A nanobody against a helix-turn-helix protein from Gemella

A leucine on one of the target's helices was the most distinctive residue of this site, with both CDR2 and CDR3 of the starting nanobody gathered around it. The target was an HTH cro/C1-type domain-containing protein from Gemella, and the sequence used may be just one domain of it. All structures and outcomes here came from comparing predicted interfaces, and none was measured.

Target sequence: MAPRNKHAKLQKRITDVCKANINFAILMGMSNVTLVKKLKDDGIWTTEEINKACKILQIPISEIPSYFF

Starting nanobody: QVQLQQSGGGLVQAGGSLRLSCAASGRTSSIYSIGWFRQAPGKEREFVGGIHLRVNIPTYADSVRGRFTISRDDAKATVYLQMNSLKPEDTAVYYCATLFTKEMGFEPEDYDIWGQGTQVTVSS

Co-folded model of the target and the binder:
Amino acid sequence: MAPRNKHAKLQKRITDVCKANINFAILMGMSNVTLVKKLKDDGIWTTEEINKACKILQIPISEIPSYFF
Amino acid sequence: QVQLQQSGGGLVQAGGSLRLSCAASGRTSSIYSIGWFRQAPGKEREFVGGIHLRVNIPTYADSVRGRFTISRDDAKATVYLQMNSLKPEDTAVYYCATLFTKEMGFEPEDYDIWGQGTQVTVSS
């Protein structure tokens, strides 16, 4: 049984919009190390982080579950 | 200390184009982002678009995406807002603003220094 990768869609969106994780991390105001940890399956995102990420990545609010959960 | 001087703007018919300029002076090396905001009469100031100058990634509000483009001329310390396919609902006072922290901001309260504003009026 393969591990669940709940952040795969988010990772693709980060690459499409920001071209690299480091660029997205800069825009979010977090370190690249912190971002890598949040992108793991057990990564934790606050409501404030999700809202800001959606503005940067242009994710509609209705799609938040598919990107973050 | 940073100062922003705006230029451009004016009256244009629906479907037309305008280019706004935001020229920065002073300690411009401290600027991380330039944001564009607009305020229509009786409404709150709203984010239109912005660019983070270190990673060179623009972000746009949904209402203008595909119609507005942000560009920059580093030699002139100037950021531009190219507005195409203008609609009457784009009528507002447009402001540019700077952000001195390295993250991107999307609310007026996030921004430190503001330009004087320029009127854009789109007639039908």

Residues are numbered sequentially along each chain, with no antibody numbering scheme. The leucine was L27 of the target. Around it lay the helical residues V17, C18, N23, I26, M28, K52, K55 and I56, with G29 and Q58 in loops.

In the starting model, the binder's CDR2 residues H52, V55 and I57 all rested against target L27. From CDR3, binder M104 lay against the same leucine, formed a backbone-to-backbone hydrogen bond with it, and made a backbone hydrogen bond to target K52. Binder F106 covered target K52, K55 and I56, while binder E103 and E107 formed salt bridges with target K52 and K55, respectively. Framework residue R65 hydrogen-bonded to target Q58. Every replacement below was made in the binder, and each variant was compared with its parent, the best design up to that point.

1. H52S, in CDR2, ranked about level with the parent. The histidine had rested against target I26 and L27, whereas the small serine only grazed L27. The effects spread into CDR3. Binder E103 gave up its contact with target G29 and its salt bridge with K52 to lie against I26 and L27, and binder M104 lost its backbone hydrogen bond with the leucine. The histidine therefore seemed dispensable, perhaps because the new contacts offset the losses. With nothing gained overall, H52 stayed.

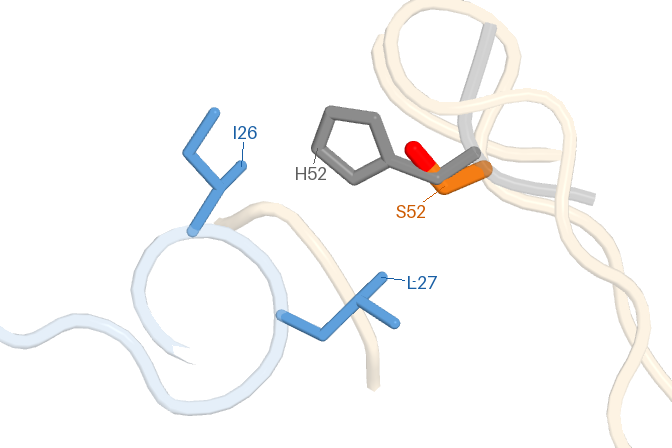
The H52S replacement beside target I26 and L27, with the old side chain in gray, the new one in orange and the target's residues in blue. The close-ups each come from a single predicted structure, whose polar contacts are dashed; a bond that most other predictions lack is treated as absent in the text.

2. With I57F, also in CDR2, the variant ranked higher. Isoleucine had reached target C18 and L27. Phenylalanine kept those contacts and extended to V17 and I56. These residues form a nonpolar patch, and the broad ring probably covered it more completely than the shorter, branched side chain could, without bringing in a polar group that needed a partner. This variant became the parent.

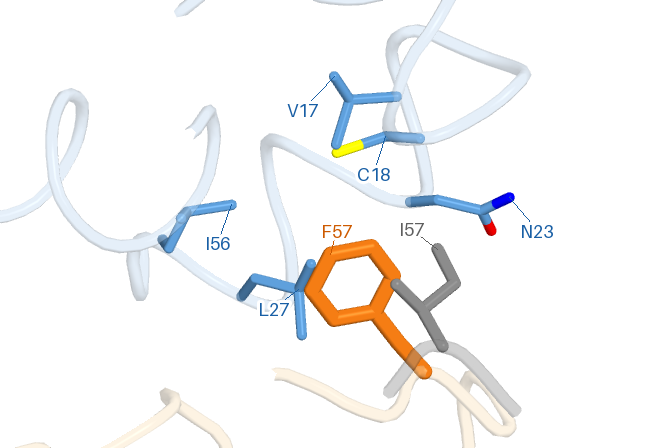
The I57F replacement among target V17, C18, N23, L27 and I56.

3. T59S in CDR2 and F106N in CDR3, made together, ranked far lower. In the parent, binder T59 had only brushed target K55, while F106 lay across K52, K55 and I56. The variant could not be placed reliably on the target, so there were no new contacts to interpret. Exchanging a large ring for a short polar amide was the more drastic change and the likelier cause, but this pair alone could not establish that. Neither replacement was kept.

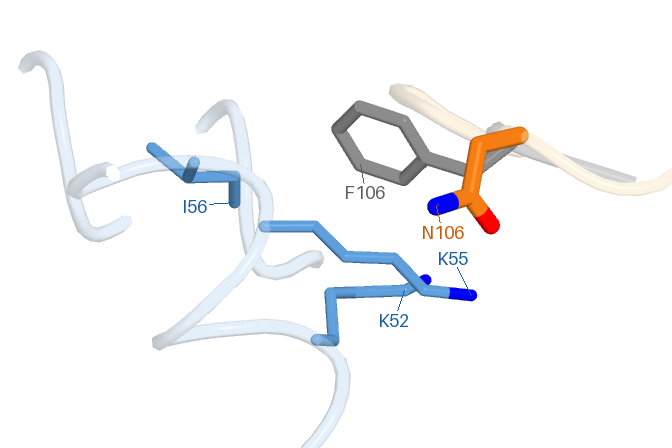
The F106N replacement near target K52, K55 and I56, with the variant laid onto the parent's pose.

4. The CDR3 replacement E103A ranked higher. Glutamate had contacted target G29 and formed a salt bridge with K52, whereas alanine made only glancing contacts with I26, L27, M28, G29 and K52. The contacts alone did not explain an improvement. One possibility is that the salt bridge was worth less than the cost of holding a flexible, charged side chain close to the nonpolar part of the site. A103 joined F57 in the new parent.

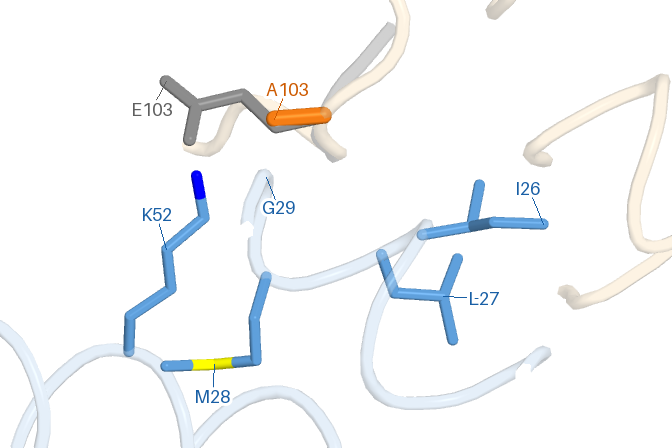
The E103A replacement beside target I26, L27, M28, G29 and K52.

5. F106Q, on its own in CDR3, ranked far lower. Where phenylalanine had spanned target K52, K55 and I56, glutamine held on to K55 alone. Lysines have long hydrocarbon stems beneath their charged tips, and beside an isoleucine they can make a good bed for an aromatic ring. A narrow, polar side chain presumably covered that surface poorly. The result also strengthened the suspicion that F106N had done the damage in variant 3. The parent kept F106.

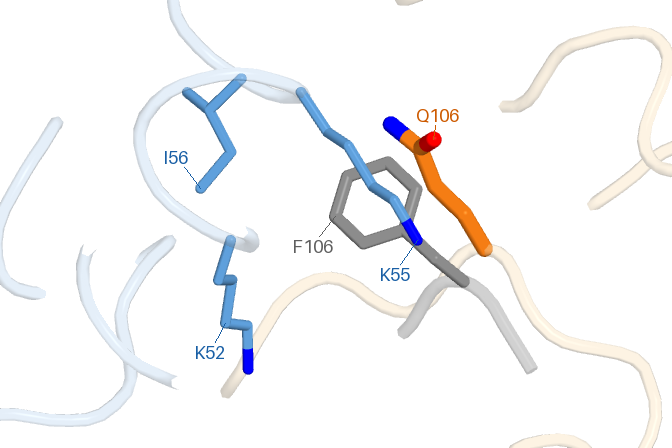
The F106Q replacement facing target K52, K55 and I56.

6. F57S, in CDR2, ranked far below the parent. The ring's contacts with target V17, C18 and I56 disappeared, and serine was left with a faint touch on L27. Taken with the gain from I57F, this suggested that the predicted interface depended heavily on covering the nonpolar patch with a large hydrophobic side chain. F57 was retained.

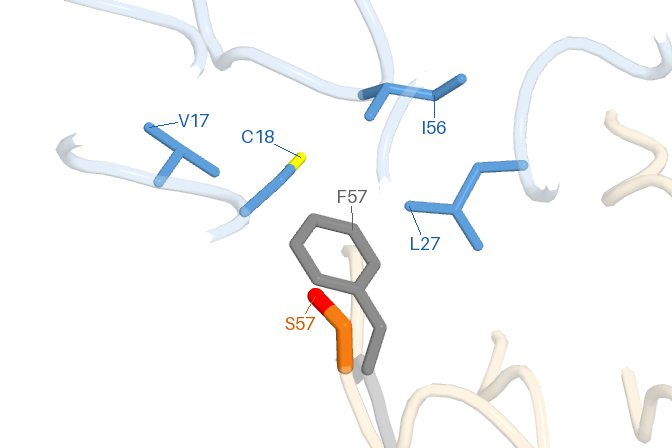
The F57S replacement opposite target V17, C18, L27 and I56.

7. K102M, in CDR3, left the ranking essentially unchanged. Lysine had only skimmed target I26, and methionine settled against it more fully, as an uncharged, flexible side chain might be expected to do. The extra contact brought no clear benefit, perhaps because this position lay at the margin of the interface. The parent kept its lysine.

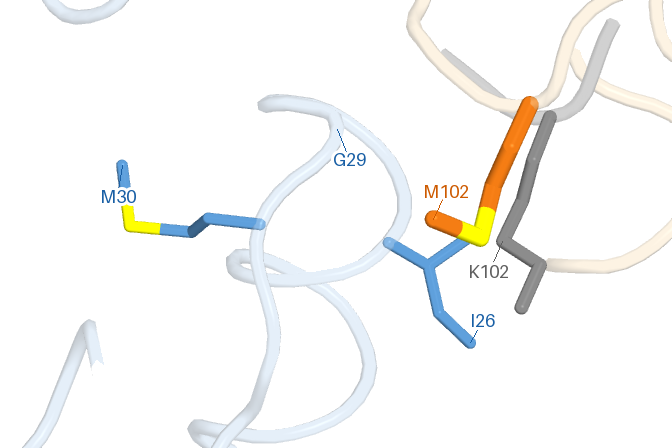
The K102M replacement near target I26, G29 and M30.

8. At the same position, K102Y ranked lower. Tyrosine, like lysine, made only slight contact with target I26, so the contacts offered no explanation for the drop. Since lysine and methionine had fared alike, a flexible chain may suit this spot in the loop better than a rigid ring. The replacement was discarded.

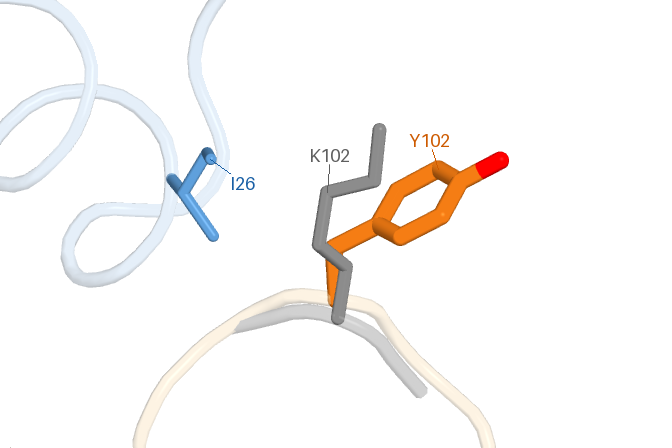
The K102Y replacement next to target I26.

9. V55Y, in CDR2, ranked far lower. The binder's valine had nestled against target N23, I26 and L27, and with tyrosine in its place the prediction gave no trustworthy arrangement of the complex. A plausible reading is that this part of the helix had no room for a long aromatic side chain, or no use for its hydroxyl. The parent was unchanged.

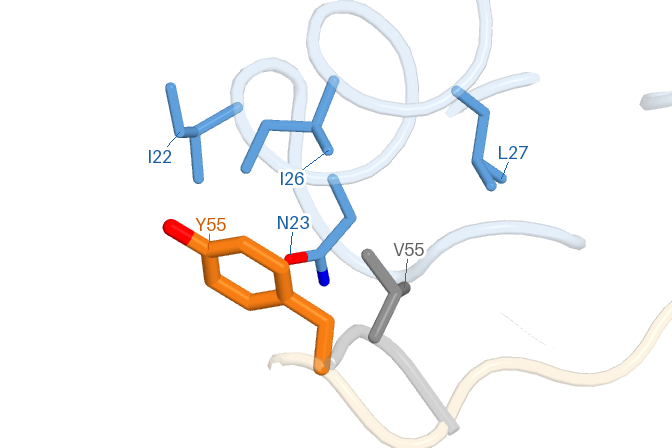
The V55Y replacement beside target I22, N23, I26 and L27.

10. The V55Q variant also ranked far lower. Again the binder's position on the target became uncertain, leaving nothing to compare with the valine's contacts at target N23, I26 and L27. Glutamine is slimmer than tyrosine, so ring bulk could not account for both results. Its polar amide was probably a poor match for the isoleucine and leucine, even with an asparagine nearby. Valine remained.

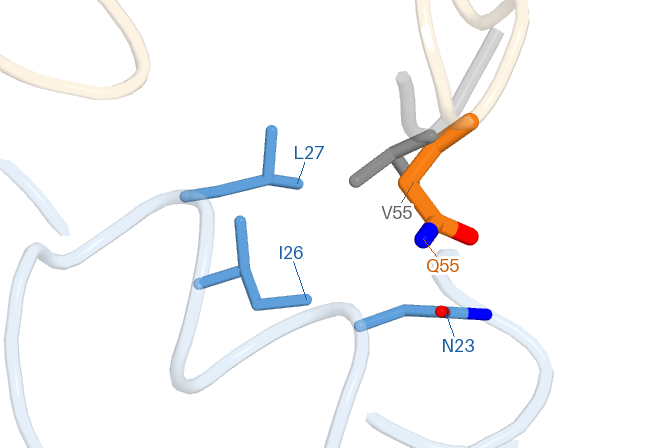
The V55Q replacement near target N23, I26 and L27, with the variant laid onto the parent's pose.

11. Combining F57Y in CDR2 with E107I in CDR3 gave a variant that ranked far lower. Tyrosine kept the phenylalanine's contacts with target V17, L27 and I56 and added a hydrogen bond to the backbone of I56, but it lost C18. Isoleucine at binder position 107 could not replace the glutamate's salt bridge with target K55 and found no consistent contact of its own. A hydroxyl in the nonpolar patch, the missing charge pair, or both could have been responsible. The new hydrogen bond did not rescue the variant, and both replacements were dropped.

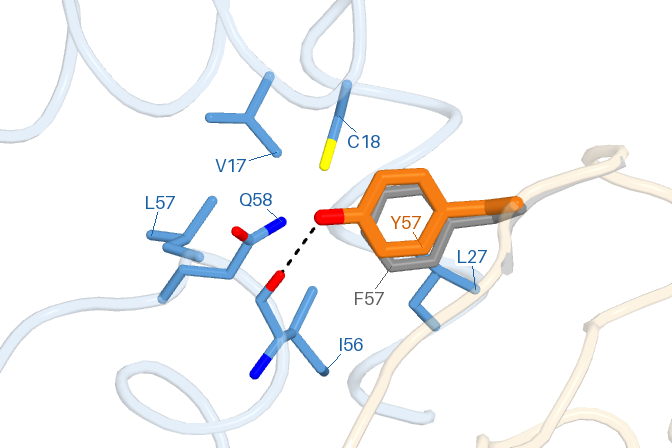
The F57Y replacement among target V17, C18, L27, I56, L57 and Q58.

12. V55P in CDR2, paired with A103G in CDR3, ranked lower. Proline preserved the valine's contacts with target N23, I26 and L27. Glycine exchanged the alanine's scattered light contacts for a backbone-to-backbone hydrogen bond with target I26. Nothing in these contacts clearly accounted for the decline. Proline restricts a backbone and glycine loosens it, so either might have disturbed its loop, and their effects could not be separated. The parent stood.

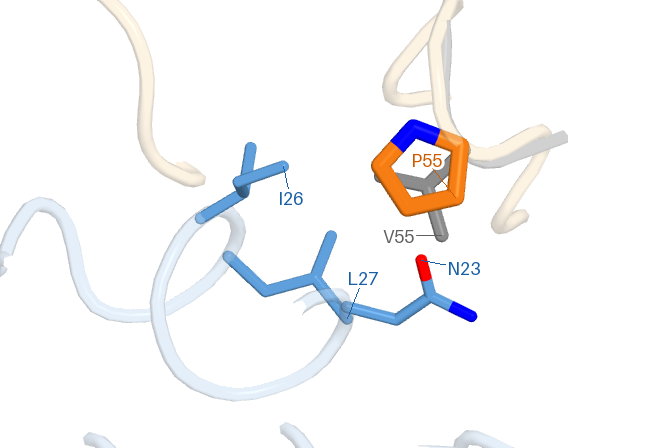
The V55P replacement against target N23, I26 and L27.

13. V55T, alone in CDR2, ranked far lower. Threonine still met target N23 and I26 but lost the valine's contact with L27. This was an especially informative comparison, because the two side chains have nearly the same shape and differ by a hydroxyl in place of a methyl. It pointed to polarity as the problem, suggesting that this position needed to present hydrocarbon to the leucine. V55 was kept.

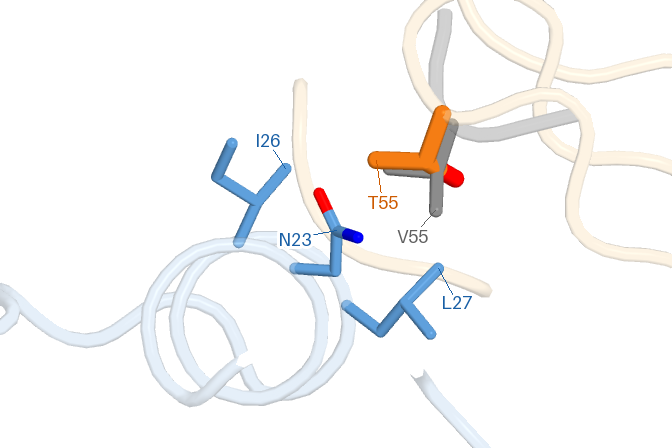
The V55T replacement facing target N23, I26 and L27.

14. T59S in CDR2, this time with F106Y in CDR3, ranked higher. Serine brushed target K55 much as threonine had. Tyrosine retained the phenylalanine's contacts with target K55 and I56 but no longer lay against K52. The contacts did not explain the gain, and neither replacement could be given the credit alone. Still, the contrast with asparagine and glutamine suggested that an aromatic ring over K55 and I56 was what position 106 needed, and that serine at 59 was tolerable. Both replacements passed into the new parent.

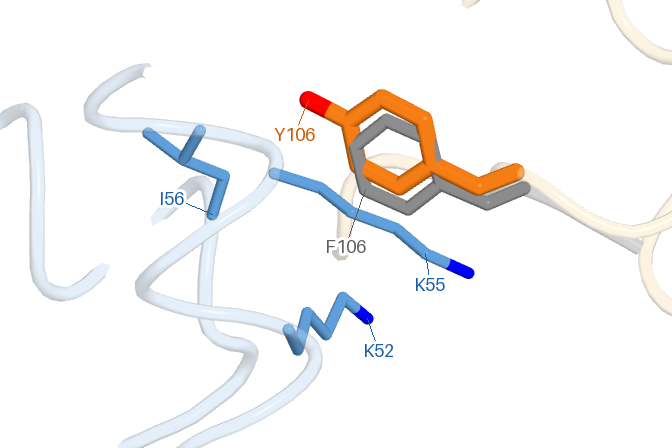
The F106Y replacement beside target K52, K55 and I56.

15. E107W, in CDR3, ranked lower. The glutamate's salt bridge with target K55 gave way to a tryptophan lying against N51, K52 and K55. Broader contact apparently did not compensate for the lost charge pair. That reading also fitted variant 11, which had lost the same salt bridge, although alongside another change. Unlike binder E103, this glutamate seemed to earn its place, and it was retained.

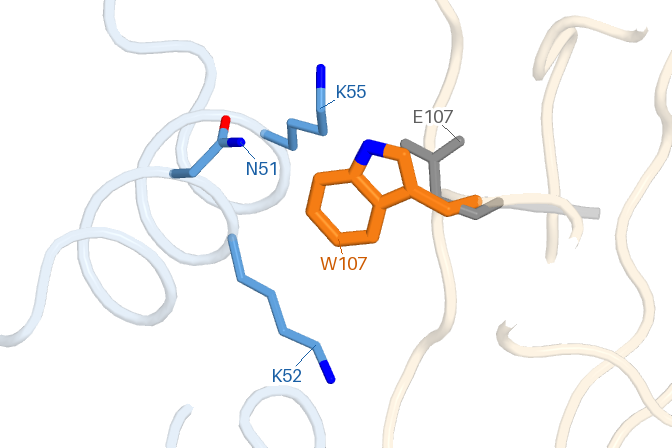
The E107W replacement near target N51, K52 and K55.

16. V55L, in CDR2, ranked about the same as the parent. Leucine made the same contacts as valine, with target N23, I26 and L27. The position could evidently accept a somewhat larger side chain provided it was aliphatic, consistent with the much poorer showing of threonine, glutamine and tyrosine. Leucine offered no clear advantage, so valine stayed.

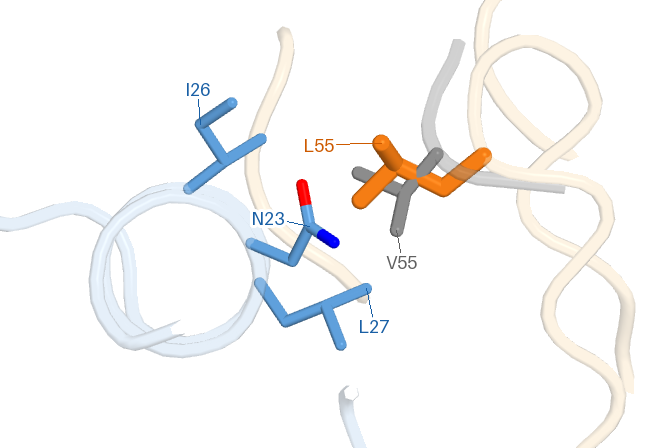
The V55L replacement against target N23, I26 and L27.

The best design overall was variant 14, carrying I57F, T59S, E103A and F106Y. It ranked far higher than the starting nanobody, and its interface was predicted with confidence.

Final nanobody: QVQLQQSGGGLVQAGGSLRLSCAASGRTSSIYSIGWFRQAPGKEREFVGGIHLRVNFPSYADSVRGRFTISRDDAKATVYLQMNSLKPEDTAVYYCATLFTKAMGYEPEDYDIWGQGTQVTVSS

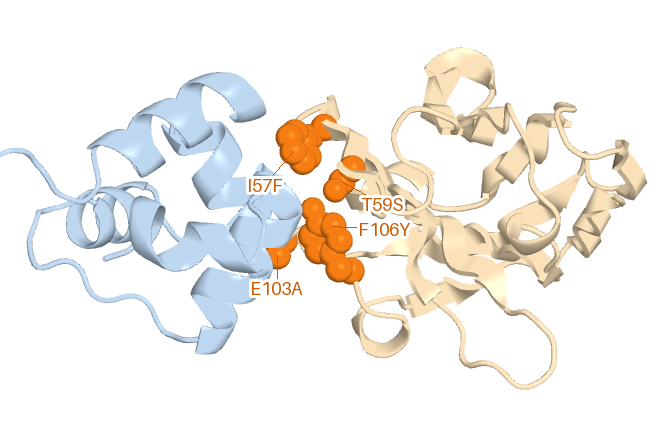
The whole final complex, with the target in pale blue, the binder in pale orange and the side chains that differ from the start as orange spheres.

The predictions favored a binder that enclosed target L27 in nonpolar side chains. At binder position 57 they preferred phenylalanine, spanning target V17, C18, L27 and I56. At binder 55 they called for a modest aliphatic residue, valine or leucine, against target N23, I26 and L27. Binder 106 did best with an aromatic ring over target K55 and I56, and binder 107 with a glutamate paired to that lysine. At binder 103, alanine was preferred to glutamate despite the lost salt bridge.

Binder M104, with its contact on target L27 and its backbone hydrogen bonds, and binder R65, bonded to target Q58, persisted in the final model but were never varied. There was some latitude at binder 52, which accepted serine, and at 102, which accepted methionine.

The predictions argued against polar side chains at binder 55, a small polar residue at 57, an amide in place of the ring at 106, and tyrosine at 102. They also disfavored trading the charge at 107 for hydrophobic bulk.